# Reading a minibinder interface on cellulose synthase

The target is cellulose synthase from Alcaligenaceae, possibly a single domain of it.

Target sequence: MHDKFSEYLSGRLHDAAWAFFLRPFAQELLSHVSSEDMRGLARGAGVRAGRDLPLPACDSLQQMEDAANEHWSRLGWGIVAFQERSEHIAIEHSLAPLRATLGEPAMAWAAGFLEGVYQEWFTMLGAGSELQVRQEGAADPYGGLVYRLGR

Starting 83-residue minibinder: SESESELIDLLRELMSVLEELESLSSDDEEADELIEEFWSIFGEAYRVLRSLGGNRWGRILRSIFIKIYRRFVRFIKRREASR

Predicted structure:
């Protein structure tokens, strides 16, 4: 069942071309730094990416979701949904190409990248410094990722 | 538009497969065939979704697509927990 979904993602030849470099590069880094440090680097890269590809001014969470999804659709980086909860915002990101590009073992640290992207976007749109984006739970079997913006 | 109509049809097919899948017992062997069918239609739907613009119809259809996907993932998680 995962094979057909993986085949869909693999049909993007240009993702495969970059995997030739990115997988061994990440593996070499992990021989020099901890997985925890690698996750921190991924988060920092996400902050840079979010700064370099900002969202426009948004007056609502729905507008922010729409703007983010314009970027994600163009990039082929999946789809995000924001869900308001009583004490936080849930950030549900589906269909990111992280597993297909970097492999399943990388999900533990690579998910930090989107953590950084969403942190930067929320900060730029006015979230206070006490509000942090953190991954909630592990990636699901299909690579789906959940984060929360909260204290 | 032609892409919007195509996506609507694909979303209807996804829901039909999902509802049939949800009607089966958790250990039914027929479920594997329906899961494979769901993924096949899902891939096509995602390709069409990416071709849509950022108008309000594209936003609405994207929301429906996400809801269908989330419901399917919940079904899969429940099925795997019961096997």
């Amino acid at each position: 069942m995962h094979d057909k979904f993986s085949e869909y993602l693999s049909g993007r030849l240009h993702d495969a071309a970059w995997a030739f470099f990115l997988r061994p590069f990440a593996q070499e880094l992990l021989s020099h730094v901890s997985s925890e440090d690698m996750r921190g680097l991924a988060r920092g890269a996400g902050v840079r990416a979010g700064r370099d590809l900002p969202l426009p001014a948004c007056d609502s969470l729905q507008q922010m979701e729409d703007a983010a999804n314009e970027h994600w659709s163009r990039l082929g980086w999946g789809i995000v949904a924001f869900q308001e909860r009583s004490e936080h915002i849930a950030i549900e990101h589906s269909l990111a190409p992280l597993r297909a590009t970097l492999g399943e073992p990388a999900m533990a640290w690579a998910a930090g990248f989107l953590e950084g992207v969403y942190q930067e976007w929320f900060t730029m749109l006015g979230a206070g410094s006490e509000l942090q984006v953190r991954q909630e739970g592990a990636a699901d079997p299909y690579g789906g990722l959940v984060y929360r913006l909260g204290r | 538009s032609e892409s919007e109509s195509e996506l609507i049809d694909l979303l209807r097919e996804l829901m039909s497969v999902l509802e049939e899948l949800e009607s089966l017992s958790s250990d039914d062997e027929e479920a594997d065939e329906l899961i494979e069918e769901f993924w096949s239609i899902f891939g096509e739907a995602y390709r069409v979704l990416r071709s849509l613009g950022g108008n309000r119809w594209g936003r609405i259809l994207r929301s429906i697509f996400i809801k269908i996907y989330r419901r399917f993932v919940r079904f899969i998680k429940r099925r795997e927990a019961s096997r």

The binder's second and third helices face a site that includes the target's hydrophobic F5, I79, L95 and Y142 and acidic D66 and E92. All structures and binding effects here are computed, not measured. Each variant is built on the current lead, the best design so far, and every substitution is in the binder.

## Variant 1

We change R to E at position 47 and I to L at position 66. R47 has no steady target contact, while I66 packs against target I79.

Against the starting design, the pair likely wins on binding and becomes the current lead. L66 still meets I79, and E47 shows no steady contact. Binder R62 gains a salt bridge to target D66, which may help, while binder R70 loses packing against target E92. Neither substitution can be credited alone.

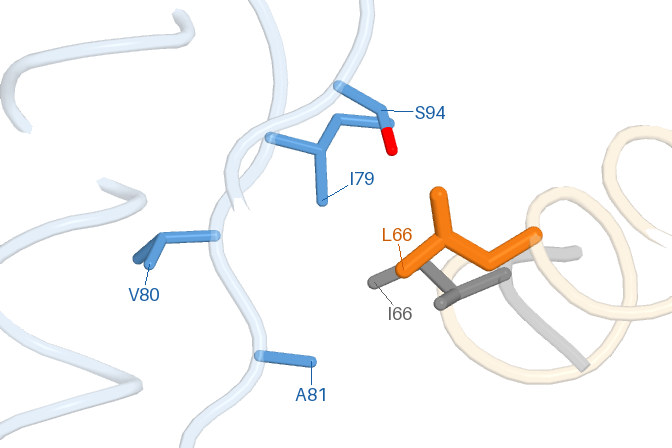
I to L at position 66 near target I79, A81 and S94, with the old side chain gray, the new one orange and target residues blue. Each close-up shows one of several predicted models, with close polar atoms joined by dashes; the description keeps to bonds found in a majority of the models.

## Variant 2

We change S to D at position 3, in the first helix and off the interface.

The prediction is an essentially unchanged binder, so the lead stays. D3 makes no steady contact either.

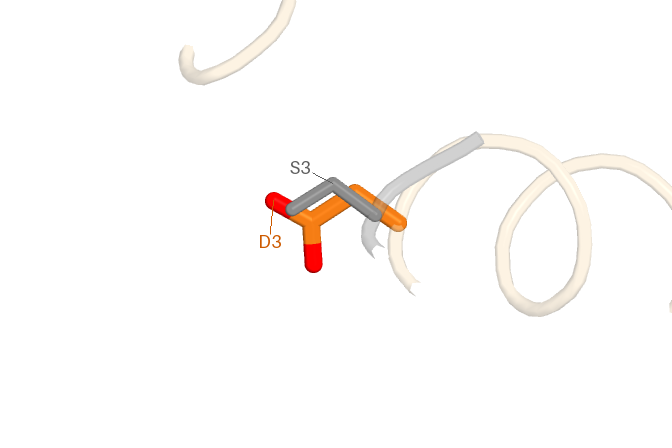
S to D at position 3, with no target residue close enough to draw.

## Variant 3

We change Y to M at position 46 and E to D at position 47. Y46 hydrogen-bonds to the backbone of target G78 and rests against G78, I79 and L95. E47 has no steady partner.

The predicted outcome is a large loss, and the lead stays. The binder can no longer be placed reliably. Methionine lacks tyrosine's ring and hydroxyl, making it the likelier cause, though it is not tested alone.

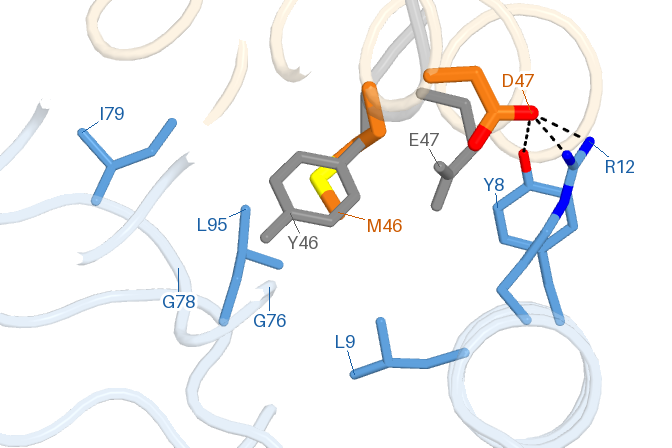
Y to M at position 46 and E to D at position 47, near target R12, G78, I79 and L95.

## Variant 4

We change Y to D at position 69, where the third-helix ring lies against target S94 and L95.

The aspartate form is expected to grip far less tightly and is dropped. No dependable binding arrangement emerges. A short, charged side chain probably cannot replace a broad ring against leucine.

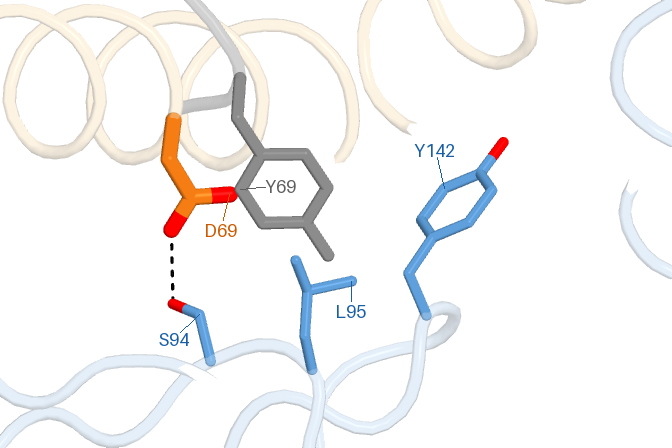
Y to D at position 69, near target S94, L95 and Y142.

## Variant 5

We change L to R at position 49 and Y to Q at position 69. L49 grazes target I79, and Y69 covers target S94 and L95.

According to the model, the pair likely diminishes binding greatly, so the lead stays. Placement is again uncertain. Losing the ring could explain this, but R49 may also contribute.

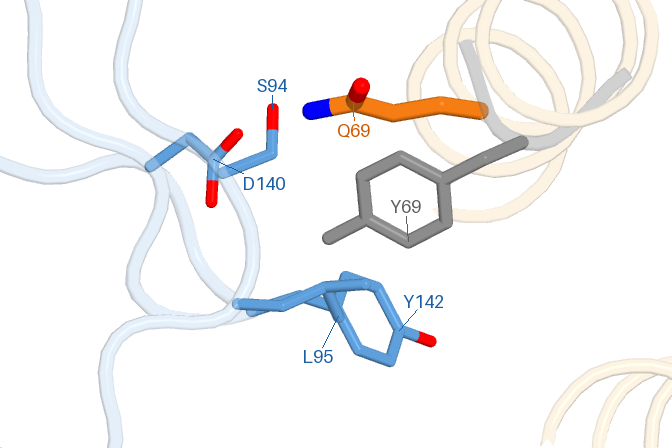
Y to Q at position 69, overlaid on the earlier design's pose, near target S94, L95, D140 and Y142.

## Variant 6

We change R to Y at position 62. R62 forms a salt bridge with target D66 and lies along target N69 and I79.

Against the current lead, tyrosine likely loses by a wide margin and is dropped. The model finds no convincing pose. Arginine offers a flexible stem for packing and a positive tip for the acid, and a neutral ring probably cannot do both jobs.

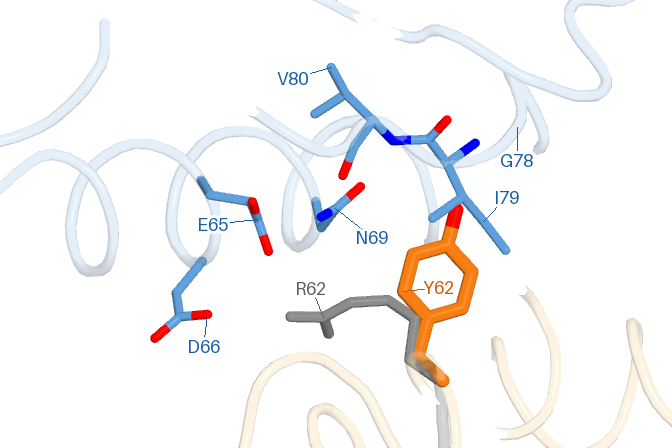
R to Y at position 62, overlaid on the earlier design's pose, near target E65, D66, N69 and I79.

## Variant 7

We change R to M at position 50, R to L at position 62, L to F at position 66 and V to T at position 73. R50 hydrogen-bonds to the backbone of target S73 and R74. R62 pairs with target D66, L66 touches target I79, and V73 touches target Y142.

The set makes for a far worse predicted binder, with no trustworthy pose, and the lead stays. Losing both arginines' polar contacts is a plausible cause, although the four effects cannot be separated.

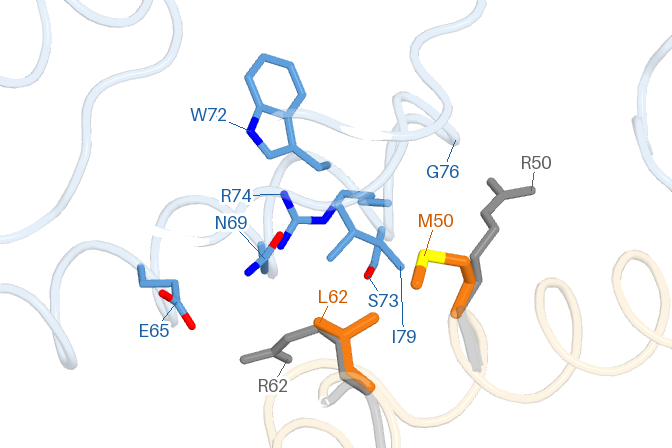
R to M at position 50 and R to L at position 62, overlaid on the earlier design's pose, near target N69, S73, R74 and I79.

## Variant 8

We change F to I at position 42, E to Y at position 47, R to I at position 59 and R to Y at position 62. F42 meets target L95, E47 has no steady contact, and both arginines pair with target D66.

The computed outcome is a large loss, and the set is dropped. Its position on the target is unresolved. Y62 alone gives a similar result, so we learn little about the others.

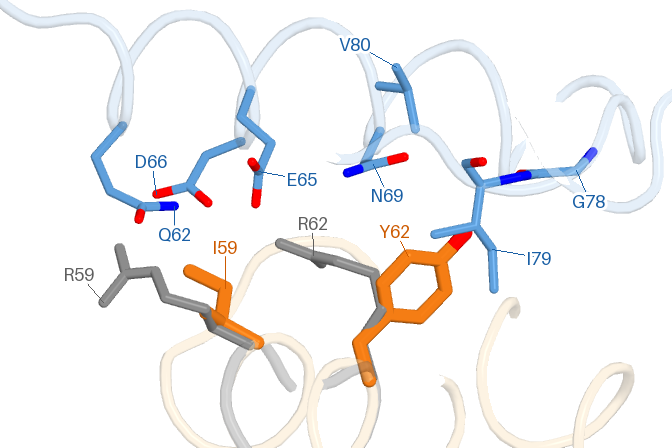
R to Y at position 62 and R to I at position 59, overlaid on the earlier design's pose, near target Q62, E65, D66 and I79.

## Variant 9

We change V to T at position 73 and K to E at position 77. These face a target loop, with V73 against Y142 and K77 against P141.

This form is predicted to grip more tightly and becomes the current lead. T73 keeps the Y142 contact, while E77 only brushes P141 and Y142. These contacts do not explain the gain.

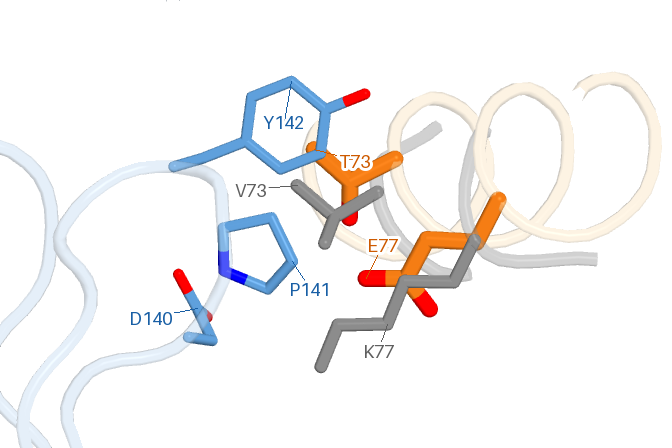
V to T at position 73 and K to E at position 77, near target D140, P141 and Y142.

## Variant 10

We change R to L at position 59. R59 touches target Q62 and forms a salt bridge with target D66.

In the model, leucine sharply diminishes binding, so the lead stays. L59 touches D66 but cannot pair with its charge, the likely reason for the loss. Second-helix contacts also shift, with binder F42 leaving target F5.

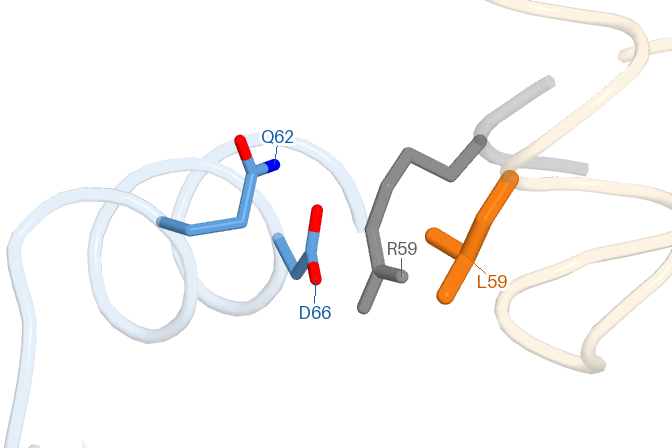
R to L at position 59, near target Q62 and D66.

## Variant 11

We change E to A at position 47 and T to V at position 73. In this lead, E47 hydrogen-bonds to target Y8 and forms a salt bridge with target R12. T73 touches target Y142.

Against the current lead, the pair likely loses on binding and is dropped. A47 has no steady contact, and V73 meets target D140 instead of Y142. Either change could be responsible.

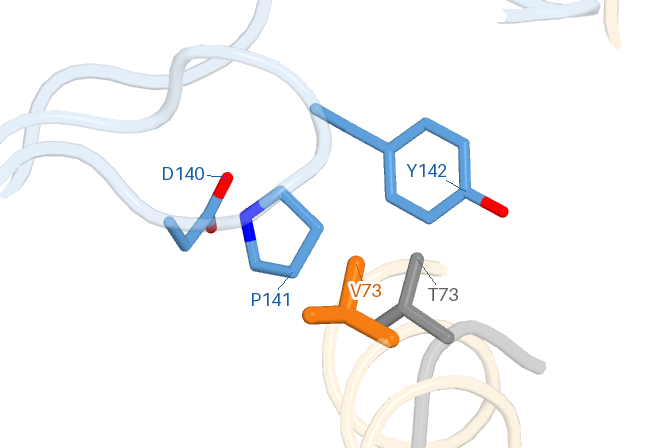
T to V at position 73, near target D140, P141 and Y142.

## Variant 12

We change F to H at position 72, a third-helix residue with no steady target contact.

Histidine makes for a better predicted binder and gives us a new lead. H72 packs against target Y142 and hydrogen-bonds to it, probably benefiting from ring nitrogens that phenylalanine lacks. Binder W39 and Y69 also gain hydrogen bonds, to target Y142 and D140 respectively, although binder E47 loses its salt bridge.

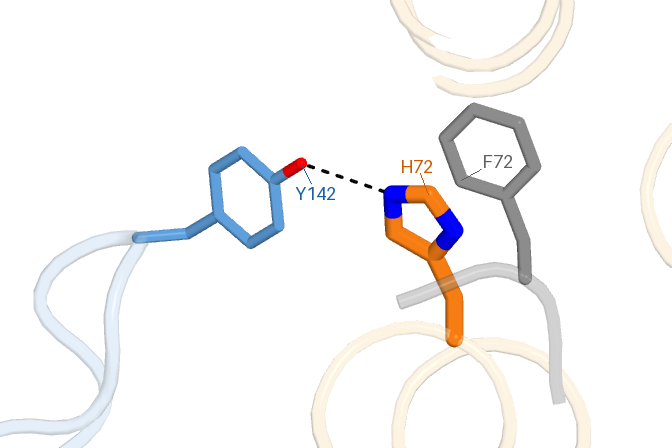
F to H at position 72, near target Y142.

## Variant 13

We change G to V at position 53 and G to K at position 54. Neither loop glycine contacts the target steadily.

The predicted outcome is about no change, so the lead stays. Both new residues reach target E70, and V53 also meets target S73. The extra contact may be offset by lost loop flexibility.

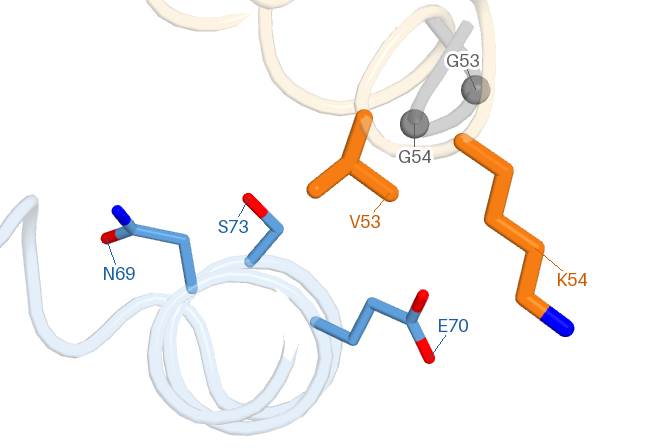
G to V at position 53 and G to K at position 54, near target N69, E70 and S73.

## Variant 14

We change S to P at position 26, W to M at position 39, W to D at position 57 and I to A at position 60. Only W39 contacts the target steadily, lying against L95 and Y142 and hydrogen-bonding to Y142.

This form is expected to grip more tightly and becomes the current lead. M39 settles against target F5 and L9, a hydrophobic patch that may suit its flexible chain. The other three still lack steady contacts but could affect the fold, so the credit stays with the set.

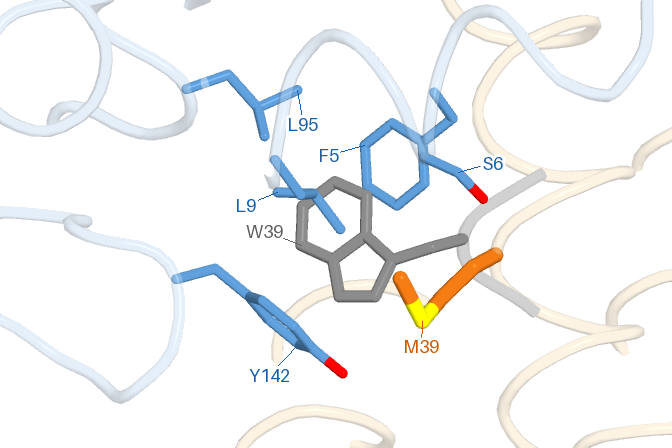
W to M at position 39, near target F5, L9, L95 and Y142.

## Variant 15

We change S to A at position 40, L to Q at position 49, R to Y at position 56 and Y to W at position 69. S40 has no steady contact, L49 grazes target I79, and R56 grazes target D66. Y69 meets target S94, L95 and Y142 and hydrogen-bonds to D140.

The model suggests little effect on binding, so the lead stays. Q49 packs against I79, and W69 keeps L95 and Y142 without the hydrogen bond. This suggests that a large ring matters more at position 69 than the hydroxyl.

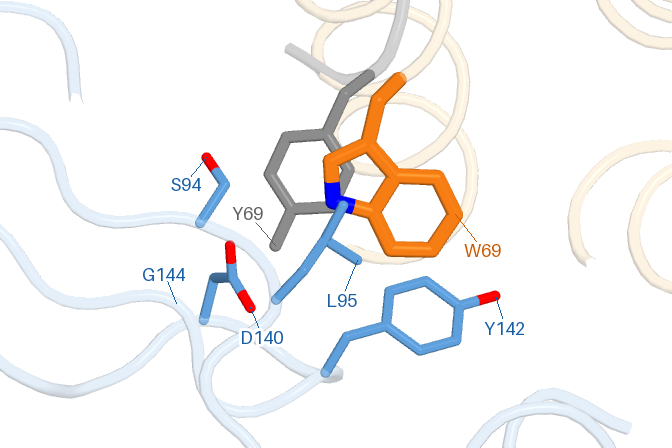
Y to W at position 69, near target S94, L95, D140 and Y142.

## Variant 16

We change S to P at position 25 and S to E at position 63. Neither serine contacts the target steadily.

Against the current lead, the pair likely ties and is not kept. P25 stays off the interface. E63 sits near the like charge of target E65, with no evident net cost.

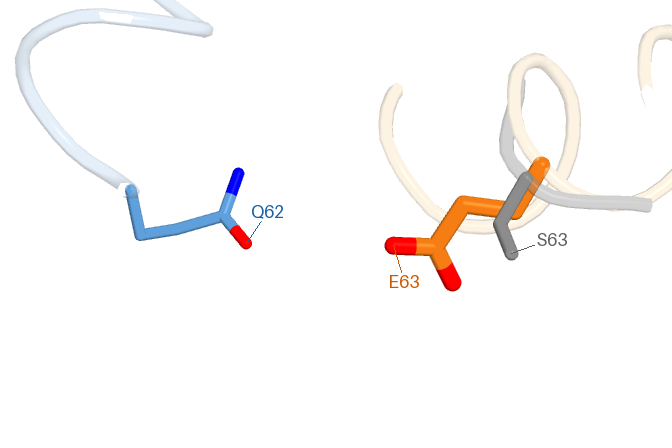
S to E at position 63, near target Q62.

## Variant 17

We change F to Y at position 42, R to E at position 59, L to V at position 66 and E to W at position 77. On the target, F42 meets F5 and L95, R59 pairs with D66, L66 touches I79, and E77 touches P141.

The set makes for a far worse predicted binder and is dropped. E59 hydrogen-bonds to target Q62 but puts negative charge beside D66. Y42 loses F5 and V66 barely reaches I79, while W77 adds contact with target D140. The charge reversal is a likely contributor, given variant 10.

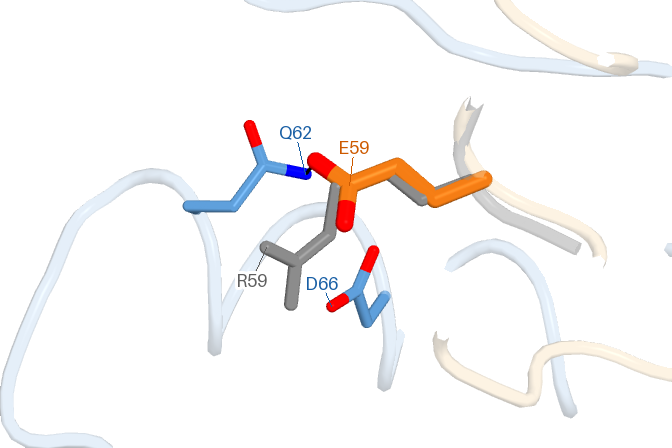
R to E at position 59, near target Q62 and D66.

## What this target wants

The best design is variant 14, which also carries the substitutions of variants 1, 9 and 12. It has a confidently modelled interface and is predicted to bind far better than the start.

Final sequence: SESESELIDLLRELMSVLEELESLSPDDEEADELIEEFMSIFGEAYEVLRSLGGNRDGRALRSIFLKIYRRHTRFIERREASR

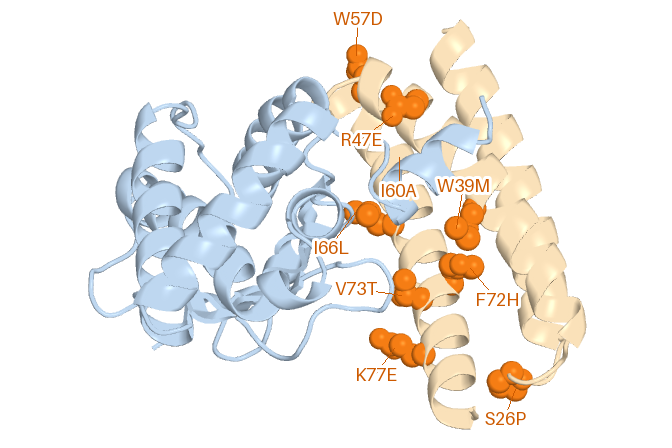
The final complex, with the target pale blue, the binder pale orange and side chains that differ from the start as orange spheres.

The predictions favor arginine at binder positions 59 and 62, facing the acidic patch around target D66. They also favor a large aromatic at position 69, against target L95, and histidine at position 72, against target Y142. Single substitutions support each of these choices.

With less direct evidence, they favor keeping binder Y46 and R50 for hydrogen bonds to the target backbone. Hydrophobic M39, F42, F65 and L66 cover target F5, L9, L95 and I79, while binder R70 pairs with target E92. Binder E47, T73 and E77 are supported only in combinations.

The predictions argue against neutral or acidic replacements at positions 59 and 62, non-aromatic polar residues at position 69 and, more tentatively, giving up tyrosine at position 46.